# Mutating a minibinder against an archease domain-containing protein

The target was an archease domain-containing protein from Candidatus Marsarchaeota.

Target sequence: MIQLVPFRYLEDVAIADVAFEATSDTLEGLFEEAAKALTELMVNTQTLKGESETEFTVEAESVDLLLFNFLTKIIYFKDAEAILFKEIRVKISKKTQYTLFAKGLCDKIDYSTQELRLDAKAITFHMFEISKNDVWHCRVVVDV

Starting binder sequence: MKEIVDRLYNIASEVLQIFDRVMVDLLMPSGDRELQNAFSPLHVEMFKIYKSIRALSEEVHRQ

The two are predicted to dock like this:
């Protein structure tokens, strides 16, 4: 006997996702390219002036968690400080864990002079990956 | 063998996406920092489990 089971289409969270990949010969260069990719999602960086400078650090036990924390911090600066980065340079060291020191040229968000694009809400772990074959490579999915 | 591992990988990916949804759509907007701090280690551990399963899937498909 077959009972009718009501079908329910789940309005599963259609993740409004934008994904990017980045490559670099160096780990630090990969992080810098990933930061550029994330920022270009949010703003045309050519419309940023880079008139201020901000420094920050992030820490993690592994390079993939370090990248996650680093990109998450960039979103934090957008949300909490209303700052977007024209350029970020990083130094990465490892002792008991990885430490990333970042120095970035930035501006306060200004709708009248800047070409804003998407609002990046969060970095996700969905398909998140960092690896090195010939070069460093990452894949990042951003919730927008 | 490949079919079971593929299913395991797909399930792990879906679970990880749910953990992303919990953090981003529920906990972050709530402003409950204590709950976010309690959840964050679970979120990270799920990512680690997912990576281990992905590595298994890659190994099986290489053979």
């Amino acid at each position: 006997m077959i009972q009718l089971v009501p079908f329910r289409y789940l309005e599963d969270v259609a993740i409004a996702d934008v994904a990017f990949e980045a490559t670099s010969d160096t780990l630090e260069g990969l992080f810098e390219e990933a930061a550029k990719a994330l920022t270009e999602l949010m703003v045309n960086t050519q419309t940023l002036k880079g008139e201020s400078e901000t420094e920050f650090t992030v820490e993690a036990e592994s390079v993939d968690l370090l990248l996650f924390n680093f990109l998450t911090k960039i979103i934090y600066f957008k949300d909490a400080e209303a700052i977007l980065f024209k350029e970020i340079r990083v130094k990465i060291s490892k002792k008991t864990q990885y430490t990333l020191f970042a120095k970035g040229l930035c501006d306060k968000i200004d709708y009248s002079t800047q070409e804003l694009r998407l609002d990046a809400k969060a970095i996700t772990f969905h398909m998140f990956e960092i690896s090195k074959n010939d070069v460093w490579h990452c894949r990042v999915v951003v919730d927008v | 063998m490949k079919e079971i591992v593929d299913r395991l990988y797909n399930i792990a990916s879906e679970v990880l996406q749910i953990f992303d949804r919990v953090m981003v759509d529920l906990l972050m907007p709530s402003g409950d920092r204590e709950l976010q701090n309690a959840f964050s280690p679970l979120h990270v551990e799920m990512f680690k489990i997912y990576k281990s399963i992905r590595a298994l899937s890659e190994e099986v498909h290489r053979q």

Every structure and binding effect described here was predicted by computation, not measured.

## Binder position 21 and target D143

The first candidate carried R21V, in the binder's first helix. In simulations of the complex, it was predicted to bind less favorably than the starting design, which served as the reference, meaning the best design so far. R21 had formed a salt bridge with D143, on a strand of the target, whereas valine made no lasting contact. The lost charge pair was one possible cause, and another was that valine, which branches close to the backbone, suits helices poorly. The mutation was dropped.

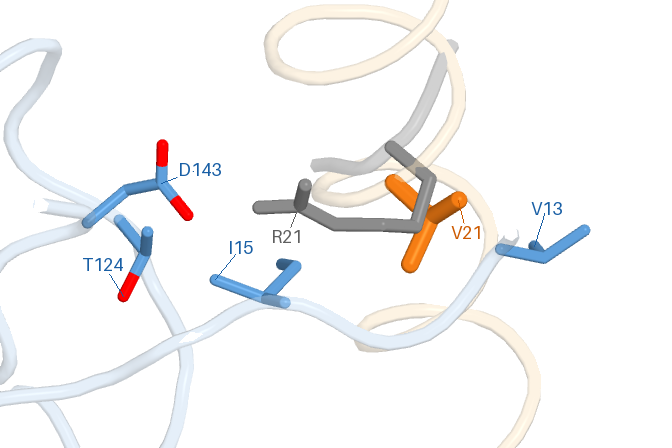
R21V is shown with the old side chain in gray, the new one in orange, and target V13, I15, T124 and D143 in blue. The close-ups each come from a single predicted structure, whose polar contacts are dashed; only those that persist from model to model count as bonds in the text.

The next candidate was R21M, and its predicted affinity was about level with that of the reference. Methionine also gave up the salt bridge to target D143 and found no stable contact in its place, so the missing bridge alone could hardly explain the valine result. A long, helix-friendly side chain may have mattered more here than the charge. The reference kept R21.

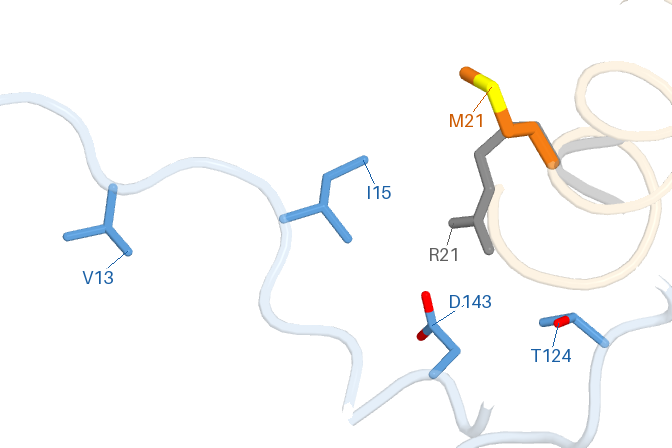
R21M is shown with target V13, I15, T124 and D143.

## Binder side chains around target F125

With F47I, in the binder's second helix, computed binding came out far weaker than for the reference. F47 had rested against D64 and L65 on a target helix and against F125 and F128 on a target loop, tying the two elements to the binder. The variant could not be placed reliably on the target, so its contacts were unknown. Isoleucine is hydrophobic too, but it probably lacked the reach and flat face needed to span this site. F47 stayed.

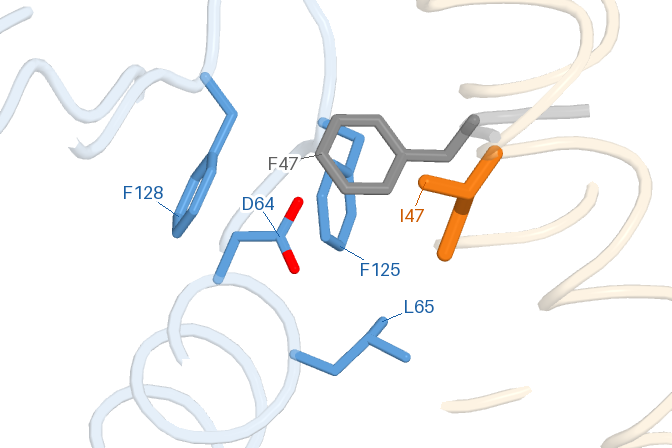
F47I appears among target D64, L65, F125 and F128.

The F47K candidate's engagement with the target was predicted to fade sharply relative to the reference. No trustworthy bound arrangement emerged, and the mutation was discarded. Lysine might in principle have paired with target D64, but it also put a charge where the ring had met the nonpolar target residues L65, F125 and F128. That exchange was probably costly.

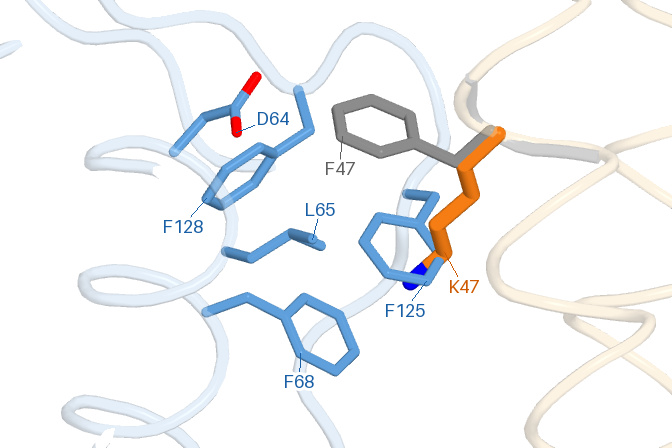
F47K is overlaid on the reference's pose, with target D64, L65, F68, F125 and F128.

For D20Y, in the first helix, the computed effect on binding was strongly unfavorable. In the reference, D20 lay against target T124 and F125 and hydrogen-bonded to the backbone of F125 and H126. A small carboxylate is well suited to accepting hydrogen bonds from neighboring backbone amides in a loop, and a bulky tyrosine presumably could not reproduce that geometry. The candidate had no dependable binding mode, and D20 was retained.

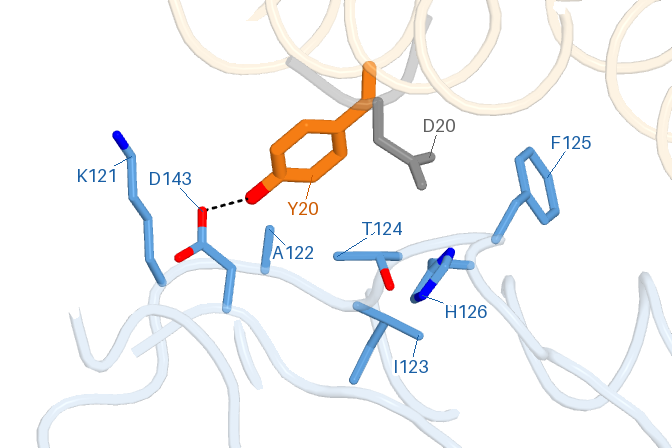
D20Y is shown with the target stretch from K121 to H126 and with target D143.

## The target strand at A122 and the adjoining loop

In simulations of the complex, the V24I candidate was predicted to bind more favorably than the reference. V24, in the first helix, had touched target A122. Isoleucine kept that contact and also reached target D143, suggesting that its extra carbon filled spare room over the target's strands.

Elsewhere, binder K51 settled against its salt-bridge partner, target D64, while binder E58 came near the similarly charged target E129. Any repulsion from that pairing apparently did not cancel the gain. The V24I design became the reference.

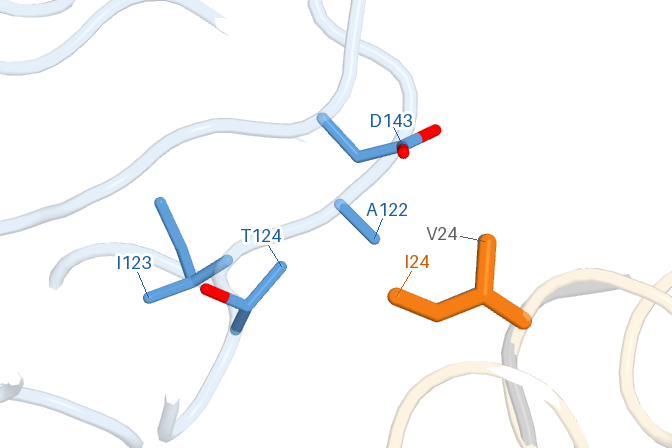
V24I is shown beside target A122, I123, T124 and D143.

Next came F47M, whose predicted affinity was greatly lowered relative to the new reference. The ring's contacts with target D64, L65, F125 and F128 gave way to a complex too uncertain to interpret. Methionine is nonpolar and more adaptable than isoleucine, so this result strengthened the inference that the site needed the shape of an aromatic ring as well as hydrophobicity. The mutation was not kept.

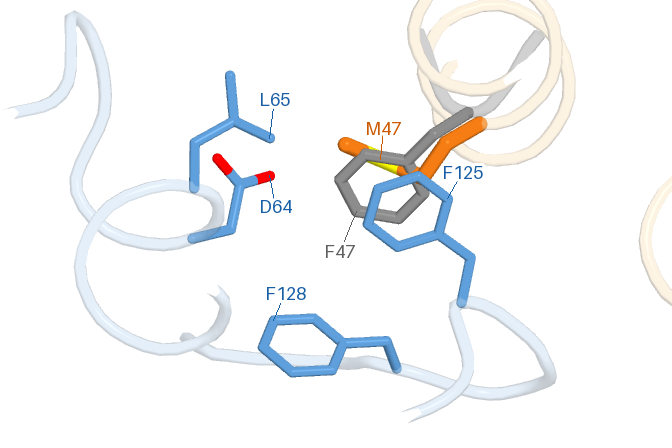
F47M appears with target D64, L65, F125 and F128.

With D20L, modelled binding came out far weaker than for the reference, and the binder found no well-defined position on the target. Leucine is much closer to aspartate in shape than tyrosine is, but its side chain cannot hydrogen-bond to the backbone of target F125 and H126. This pointed to the loss of polar bonding, beyond any problem of bulk. D20 remained.

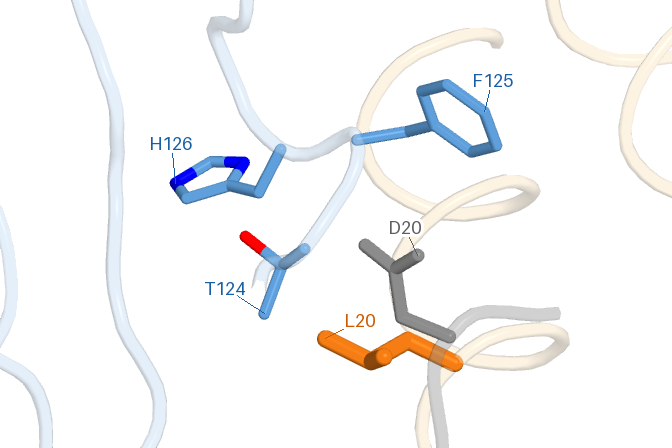
D20L is overlaid on the reference's pose, next to target T124, F125 and H126.

The H43R candidate's engagement with the target was predicted to intensify compared with the reference. H43, in the second helix, had leaned on target F125. Arginine preserved that contact and added a hydrogen bond to the backbone of target I123. Its long stem can lie along an aromatic ring while its tip donates to a backbone carbonyl, which plausibly explained the gain. Binder E58 also ceased to sit near target E129, which may have helped. V24I/H43R became the reference.

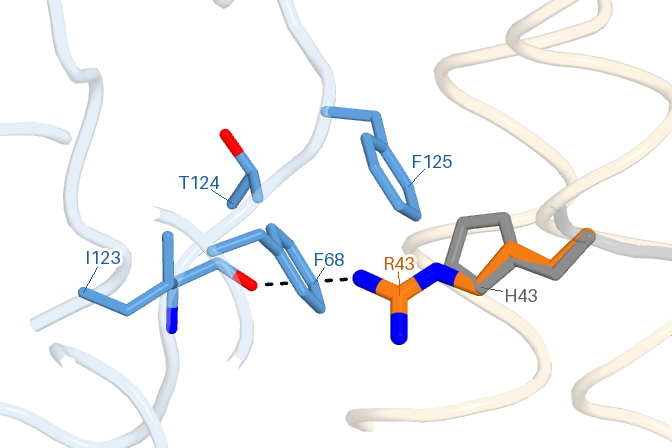
H43R is shown with target F68, I123, T124 and F125.

For M28P, in the first helix, the calculated effect on binding was unfavorable. M28 only grazed target K121 and A122 in the reference, and proline made no persistent contact, so little direct packing was lost. However, the hydrogen bond from binder R43 to target I123 also disappeared. Proline restricts the backbone and lacks an amide hydrogen, so it may have distorted the helix enough to disturb the interface elsewhere. M28 was kept.

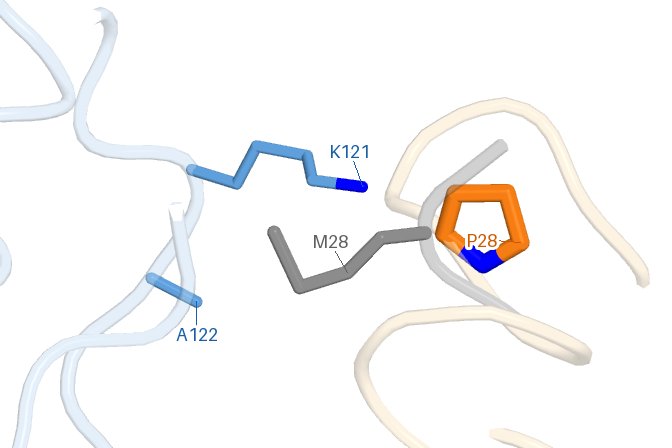
M28P is shown near target K121 and A122.

## Along the target's surface from A122 to F128

In simulations, the Y50W candidate was predicted to bind the target more favorably than the reference. Y50, in the second helix, had only brushed M127 in the target loop, whereas tryptophan packed against it. The larger ring system probably offered a better surface for the flexible, sulfur-containing methionine side chain, a common partner of aromatic rings. The mutation was carried forward, making V24I/H43R/Y50W the reference.

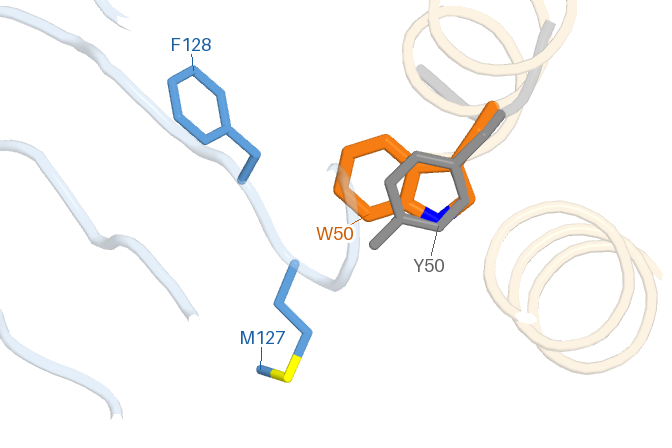
Y50W appears beside target M127 and F128.

D20Y was then tried on this updated reference, and predicted affinity dropped steeply. As before, no credible complex was obtained. The mutations acquired in the meantime evidently could not make up for replacing the aspartate, whose hydrogen bonds to the backbone of target F125 and H126 still seemed central to the interface. The reference was unchanged.

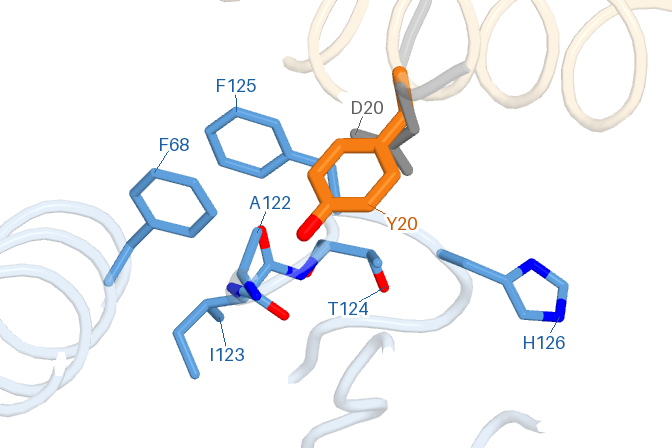
D20Y is overlaid on the reference's pose, with target F68 and the target stretch from A122 to H126.

With I24Q, computed binding came out much weaker than for the reference. I24 had been seated against target A122 and D143, while the glutamine variant could not be positioned with any certainty. A polar amide is costly to bury unless it finds hydrogen-bond partners. Taken with the results for valine and isoleucine, this suggested a site suited to a compact nonpolar side chain. I24 stayed.

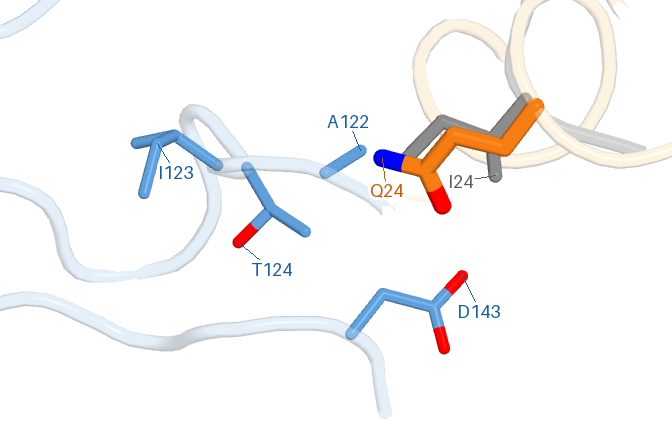
I24Q is shown with target A122, I123, T124 and D143.

## The second helix at positions 51 and 55

The K51A candidate's engagement with the target was expected to weaken relative to the reference. K51 had both packed against target D64 and formed a salt bridge with it, and alanine did neither. Binder W50 gained a contact with target F128, but this apparently did not compensate. Because alanine removed length and charge together, their contributions could not be separated. K51 was retained.

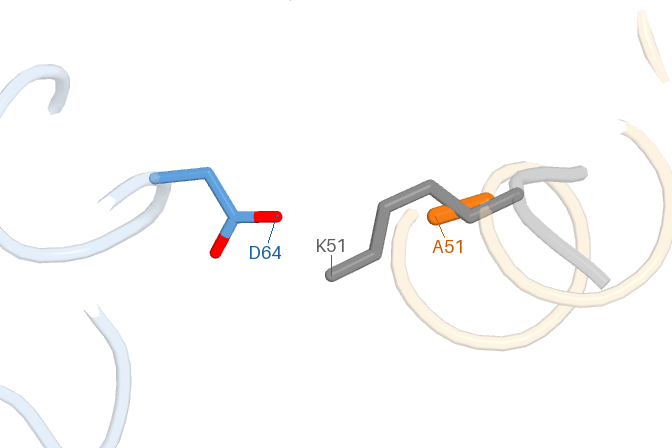
K51A is shown with target D64.

For A55S, one turn farther along the helix, the predicted effect on binding was roughly neutral. Neither alanine nor serine held a contact with the target, so the added hydroxyl presumably had nothing to act on across the interface. The reference kept A55.

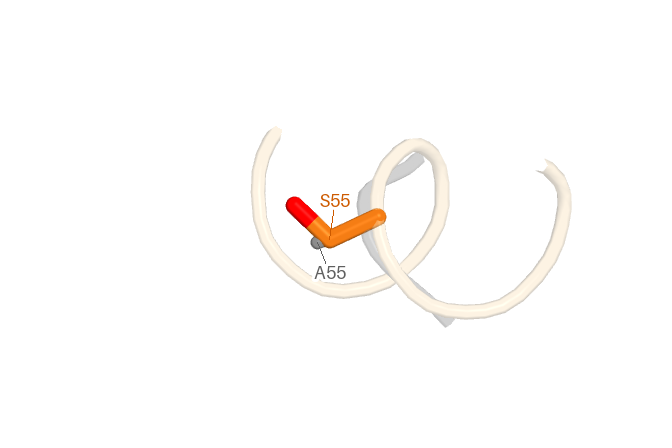
A55S is shown with no target residue close enough to be drawn.

## Binder position 20 and the target loop backbone

In simulations of the complex, the D20V candidate was predicted to bind far less favorably than the reference, and its placement on the target was unresolved. Valine is small, but its side chain offers no substitute for the aspartate's hydrogen bonds to the backbone of target F125 and H126. Small, medium and large replacements had now fared alike, which supported a need for the carboxylate's chemistry. The mutation was set aside.

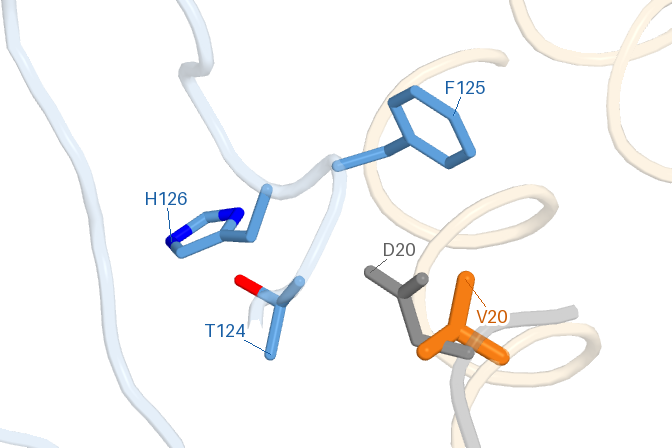
D20V is overlaid on the reference's pose, beside target T124, F125 and H126.

## The whole interface

The best design overall was V24I/H43R/Y50W. It was predicted to bind far better than the starting design, and its interface was modelled with confidence.

Final binder sequence: MKEIVDRLYNIASEVLQIFDRVMIDLLMPSGDRELQNAFSPLRVEMFKIWKSIRALSEEVHRQ

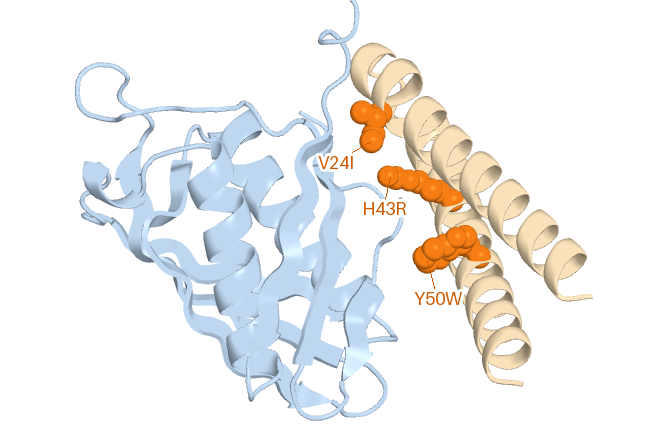
The final complex is shown with the target in pale blue, the binder in pale orange, and the side chains changed by V24I/H43R/Y50W as orange spheres.

The predictions favored a binder that gripped the target loop from T124 to F128 with both helices. Binder D20 hydrogen-bonded to the loop's backbone, and the aromatic F47 bridged the loop and the target helix at D64 and L65. Neither tolerated any replacement tried. Binder L16, Q17 and V44 added packing against target F125, H126 and L65, respectively, but were never varied.

Around that core, the predictions favored somewhat larger side chains that extended existing contacts: a nonpolar isoleucine at 24 over target A122 and D143, an arginine at 43 reaching the backbone of target I123, and a tryptophan at 50 against target M127. They also preferred lysine to alanine at 51, opposite target D64, and a long side chain at 21, where arginine and methionine served about equally.

The changes to avoid, by these predictions, were hydrophobic or aromatic residues at binder position 20, loss of the ring at 47, a polar glutamine at 24, valine at 21, proline at 28 and shortening of the lysine at 51.